A nanobody against a Bombilactobacillus cysteine desulfurase

The binder covers a helical surface of this Bombilactobacillus cysteine desulfurase, where acidic side chains flank a hydrophobic patch, and extends onto a neighbouring loop and strand. All structures and binding changes described here are computational predictions, not experimental observations.

Target: MAKTAHVLGDSNWYRVNPKIKVYSLMDRGFQTSPKGNFLLQQPISGNSPYSASYQLKIRIQQDLQNLRMDTTDEHGLQIINIFKLKDKEQVIEQYNFAIADLVEREILELVKK

Starting nanobody: QVQLVEYGGGSVQAGGYLRLSCVASGSLLSFMIVGWYRQAPGKERELVASISVVGITDYADSVKGRFTISRDNAKNTVYLQMNSLKPEDTAVYYCAAIGRRSPDDRYWGQGTQVTVSS

Structure prediction before any mutation:
């Protein structure tokens, strides 16, 4: 975990928003661990019944500063570069939708150059 | 009903430039993402560039460094500035928007032709 993160293949980097509120994490669907860390797992699959399913996985530590971001297979086990998928456009669109929502909720913040 | 109308298409010689506009019938703030797609004859439609409600942009590798997407919320318009145009950029360019309810809440414009001659 680090104070900035990106998913494999995304040139944009993010940090935990300094204005973050714990209730925003809960409202957005993050789950807590016994150690107080926060985990989001949400599908970013396309609408095709014949395509593989993928997930966005975000971990934020209890300090609300350290995070990790991954796009994974359906079970959250294998890291997948969604930008290299054969039918990538719907998956990328759902990923971008999720990121825009997280930034608008002041959970994440884009790291500017 | 949401309407998206593309403007600014046309013919230009290689190395030239064009600026496309996508004008929404309502507020751009009602969309999570607005993007430009293109489709050349005999090819699949591809994403060119997108911009989110929070200003995050994404570009296809083939246009990175040459094209710039931007938004003007006061005019409910998203722009695509296309520089250093190549014949390979010849396509019908479509504006598309994704509403805030879900990624499935998608709207398309009618498209505008861009032709780049060598």

Residues are numbered sequentially along each chain, not by an antibody convention. Mutations are always in the binder.

Round 1. Asp104 to Asn alters a CDR3 residue that hydrogen-bonds to target Asn47. Predicted binding is essentially unchanged, and the mutation is not kept. Asn104 gives up that bond and only grazes target Gln90, suggesting that the bond contributes little.

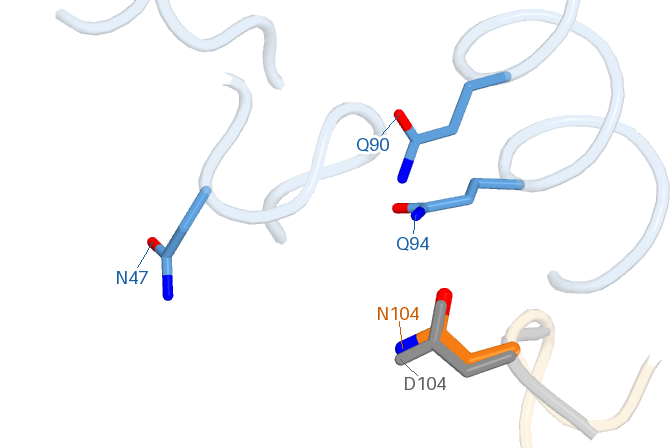
Asp104 to Asn near target Asn47, Gln90 and Gln94, with the old side chain gray, the new one orange and target residues blue. In every panel, a dashed line is a polar contact in that particular model; a bond that most other predictions lack is treated as absent in the text.

Round 2. Ile56 to Val shortens a CDR2 side chain resting on target Tyr14. The variant is predicted to bind more weakly. Valine only brushes target Asn12, Tyr14 and Leu110, probably lacking the reach to pack well.

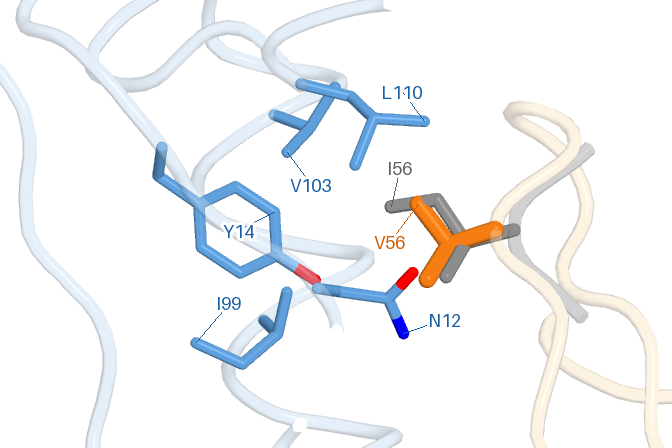
Ile56 to Val beside target Asn12, Tyr14 and Leu110.

Round 3. Ser102 to Phe enlarges a CDR3 residue in marginal contact with target Phe97. This is predicted to destabilize the complex greatly. No reliable binding arrangement emerges; the ring may be too bulky here.

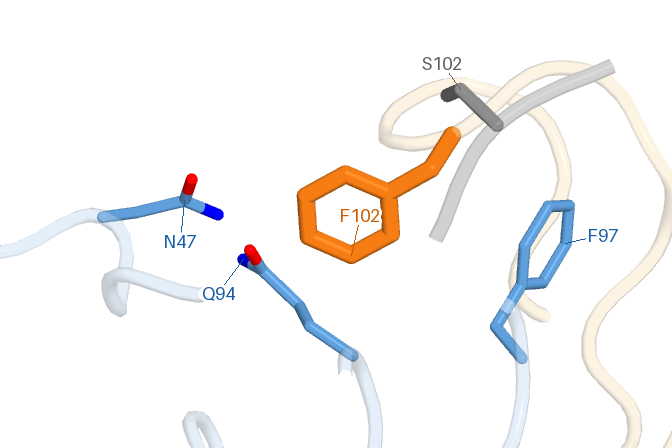
Ser102 to Phe, overlaid on the earlier pose, near target Gln94 and Phe97.

Round 4. Met32 to Leu changes a CDR1 residue lying against target Phe97, Ala100 and Asp101. Much weaker binding is predicted. The variant's placement is uncertain, so contacts cannot explain why this conservative change fares poorly in this design.

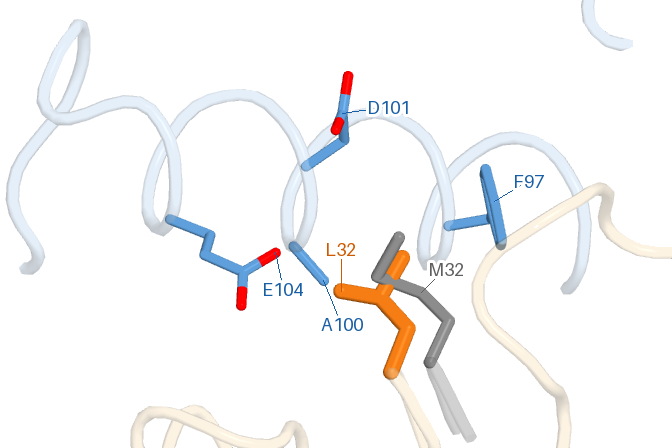
Met32 to Leu among target Phe97, Ala100, Asp101 and Glu104.

Round 5. Ile33 to Gly removes a CDR1 side chain that packs against target Asn96 and Phe97. The model predicts severe destabilization and finds no dependable pose. Glycine presumably leaves a gap against the helix.

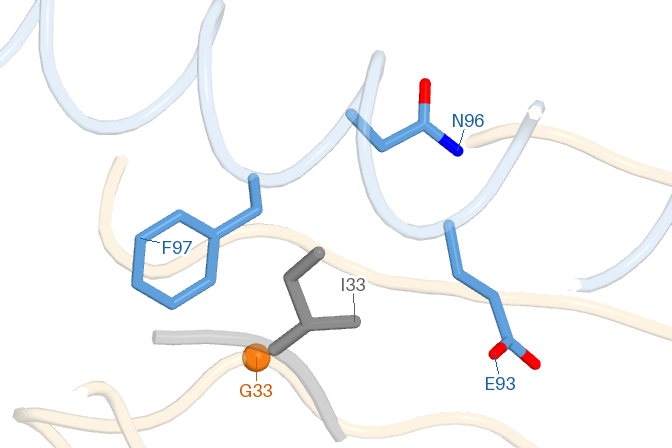
Ile33 to Gly, overlaid on the earlier pose, with target Asn96 and Phe97.

Round 6. Arg100 to Ser replaces the CDR3 residue that forms a salt bridge with target Glu104. The nanobody is predicted to bind far more weakly. Its position is unresolved, but serine has neither the charge nor the length for that bridge, a plausible cause.

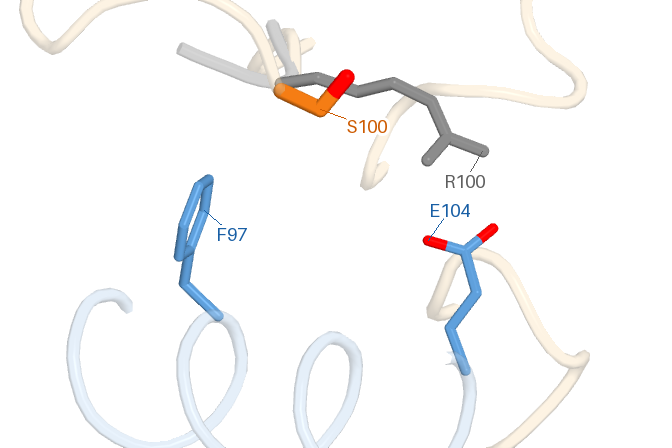
Arg100 to Ser, overlaid on the earlier pose, with target Phe97 and Glu104.

Round 7. Gly99 to Tyr and Arg100 to Phe change a CDR3 glycine that grazes target Phe97 and the arginine paired with target Glu104. Together they are predicted to destabilize the complex strongly. No trustworthy pose results, and lost charge cannot be separated from added bulk.

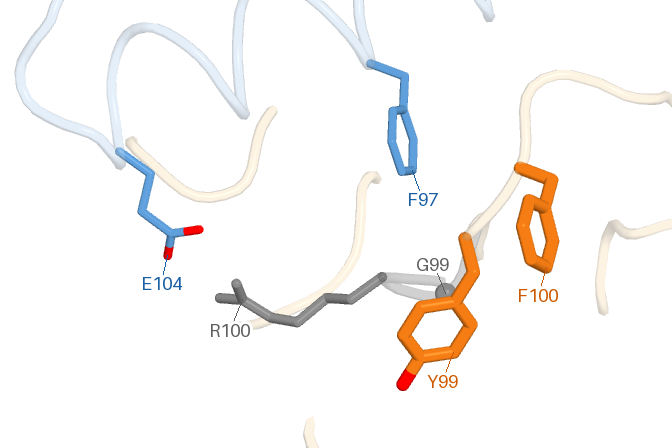
Gly99 to Tyr and Arg100 to Phe, overlaid on the earlier pose, near target Phe97 and Glu104.

Round 8. Ile98 to Gly and Ser102 to Asp alter CDR3 residues that respectively pack against and skim target Phe97. Predicted binding is much weaker. The arrangement is uncertain; lost hydrophobic cover or extra negative charge near an acidic helix could be responsible.

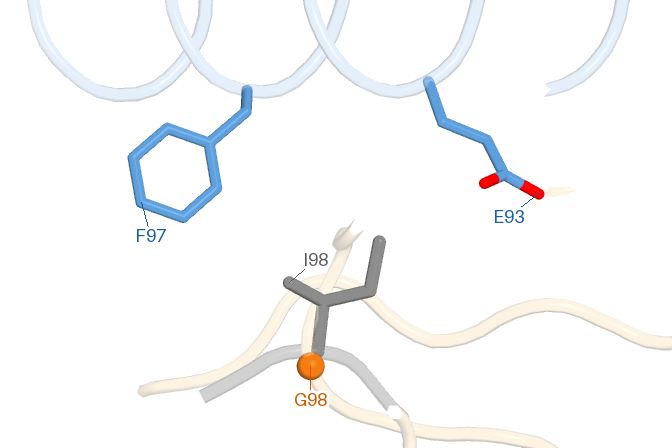
Ile98 to Gly, overlaid on the earlier pose, beside target Glu93 and Phe97.

Round 9. Asp58 to Asn neutralizes a CDR2 residue hydrogen-bonded to target Asn96. The variant is predicted to bind more tightly and becomes the running best. Asn58 keeps that bond and adds one to target Asn12, although the backbone of binder Leu47 loses its bond to target Glu89. The amide probably helps because it can both donate and accept hydrogen bonds, and carries no charge to repel nearby target Asp10.

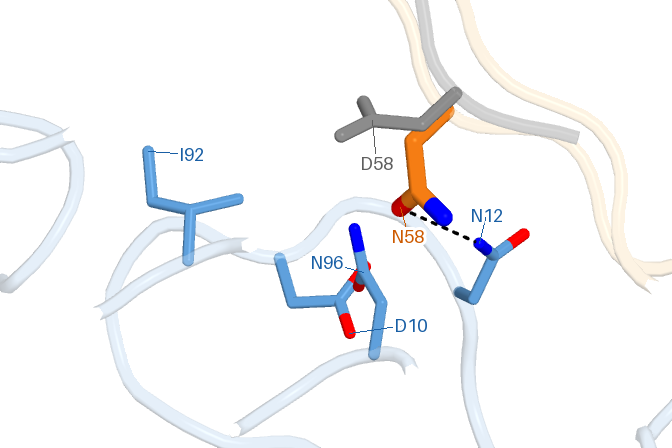
Asp58 to Asn among target Asp10, Asn12, Ile92 and Asn96.

Round 10. Ile33 to His and Ile56 to Gln replace side chains that contact target Asn96 and Phe97, and target Tyr14 and Val103, respectively. A large destabilization is predicted relative to the running best. The binder has no well-defined placement, and polar groups may suit either packing site poorly.

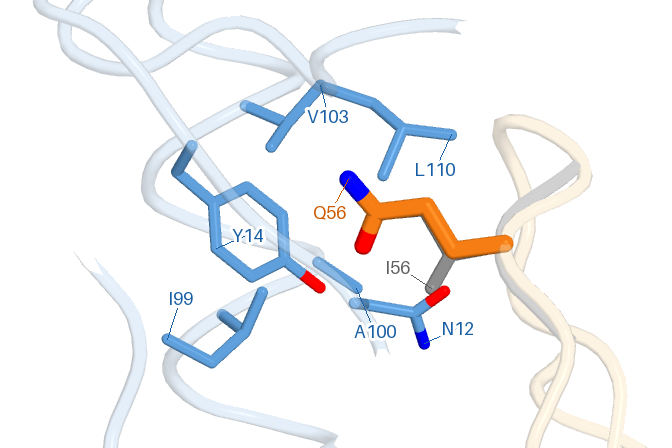
Ile56 to Gln, overlaid on the earlier pose, near target Tyr14, Ile99 and Val103.

Round 11. Ile33 to Trp enlarges the side chain facing target Asn96 and Phe97. This variant is predicted to bind more weakly. Tryptophan lies against target Glu93 and Asn96 instead, suggesting that the site calls for a compact hydrophobic shape rather than sheer size.

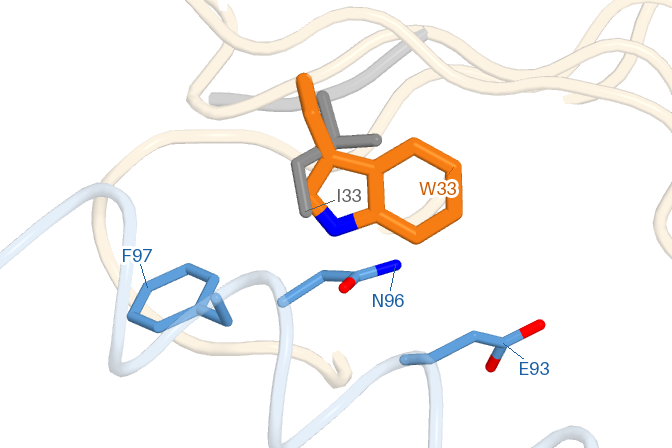
Ile33 to Trp beside target Glu93, Asn96 and Phe97.

Round 12. Ile56 to Met substitutes an unbranched chain for the one touching target Tyr14 and Val103. The complex is predicted to be much less stable. Methionine contacts target Tyr14, Ile99 and Ala100, while binder Asn58 loses its hydrogen bonds to target Asn12 and Asn96. The different shape may displace CDR2.

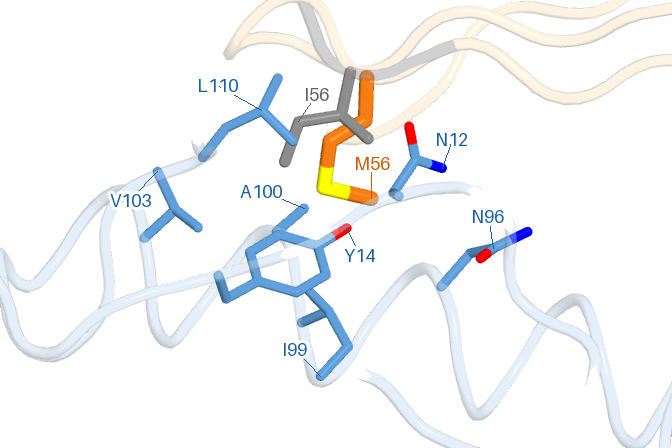
Ile56 to Met among target Tyr14, Asn96, Ile99, Ala100 and Val103.

Round 13. Gly99 to Asp and Arg100 to His revisit the residues that skim target Phe97 and bridge to target Glu104. The pair is predicted to weaken binding sharply. No credible pose is found; mostly neutral histidine and an added acid could each be unfavorable near the target's glutamate.

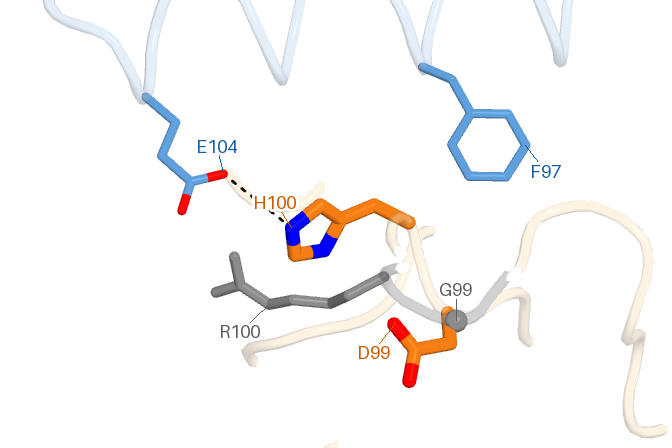
Gly99 to Asp and Arg100 to His, overlaid on the earlier pose, near target Phe97 and Glu104.

Round 14. Ser52 to Ala removes a hydroxyl from a CDR2 residue in light contact with target Ala100. The mutation is predicted to stabilize the complex and joins Asn58 in the running best. Alanine touches Ala100 just as lightly, so the contacts do not explain the gain, though a methyl group may better suit this nonpolar spot.

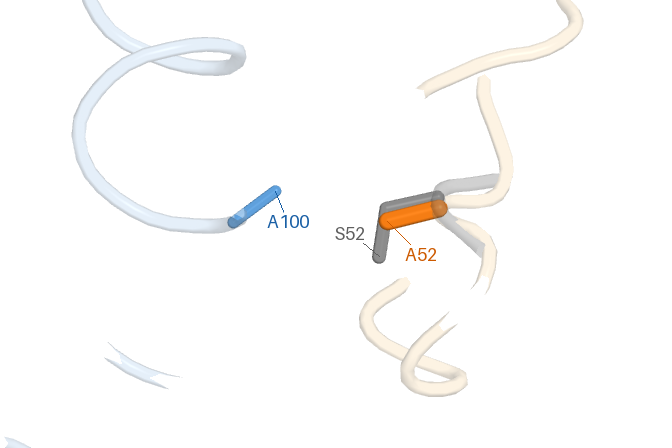
Ser52 to Ala opposite target Ala100.

Round 15. Met32 to Leu is paired with Thr57 to Ile in CDR2. The methionine contacts target Phe97, Ala100 and Asp101, and the threonine's backbone hydrogen-bonds to target Asn12. Tighter binding is predicted, and both mutations enter the running best. Leu32 keeps methionine's partners and adds target Glu104, while Ile57 preserves the backbone bond. Binder Ile33 shifts from target Phe97 to Ala100, and binder Leu47 regains its bond to target Glu89. Neither mutation can be credited alone, and the contrast with round 4 suggests that leucine's effect depends on the surrounding sequence.

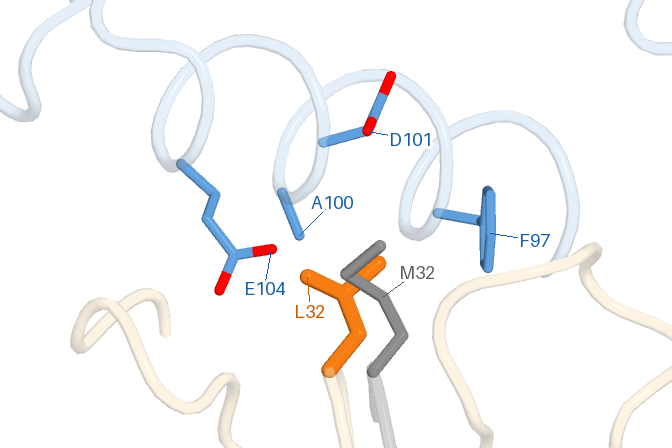
Met32 to Leu against target Phe97, Ala100, Asp101 and Glu104.

Round 16. Ile33 to Ser and Pro103 to Leu replace residues resting on target Asn96 and Ala100, and on target Gln94 and Phe97, respectively. The variant is predicted to bind far more weakly. Leu103 adds target Glu93 to proline's contacts, but Ser33 makes no consistent contact, and binder Leu32 loses target Asp101 and Glu104. Poorer CDR1 packing or a looser CDR3 without proline may contribute.

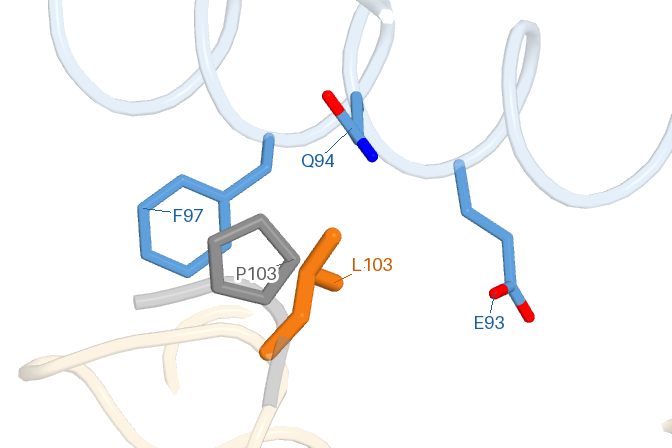
Pro103 to Leu beside target Glu93, Gln94 and Phe97.

The overall best is the round 15 design, carrying Leu32, Ala52, Ile57 and Asn58. It is predicted to bind much more tightly than the starting nanobody, with a confidently modelled interface.

Final nanobody: QVQLVEYGGGSVQAGGYLRLSCVASGSLLSFLIVGWYRQAPGKERELVASIAVVGIINYADSVKGRFTISRDNAKNTVYLQMNSLKPEDTAVYYCAAIGRRSPDDRYWGQGTQVTVSS

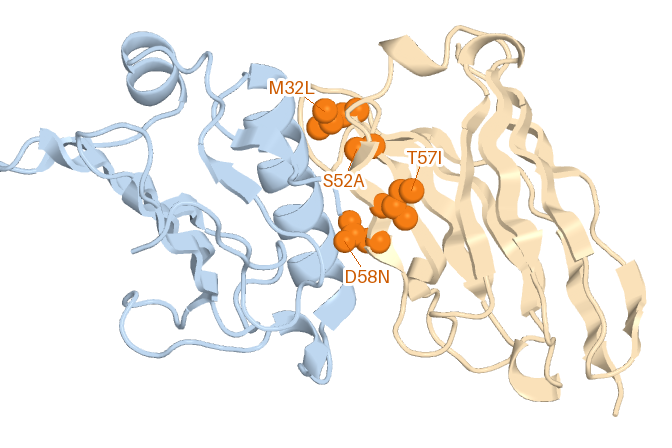
The final complex, with the target pale blue, the binder pale orange and side chains that differ from the start as orange spheres.

The predictions favor closely fitted hydrophobic cover over target Phe97, Ala100, Val103 and Tyr14, supplied by binder Leu32, Ile33, Val54, Ile56, Ile98 and Pro103. Isoleucine outperforms both smaller and larger or longer replacements at 33 and 56, whereas leucine at 32 is favored only alongside the other retained mutations. Around this core, the modelled interface pairs opposite charges: binder Arg100 with target Glu104, binder Arg106 with target Glu93 (also hydrogen-bonded by binder Tyr37), and binder Asp61 with target Lys84. Of these, only Arg100 is tested. The predictions also favor a neutral amide at binder position 58, facing target Asn12 and Asn96, and alanine at 52. They argue against removing Arg100, reshaping the isoleucines at 33 and 56, or placing a bulky ring at 102.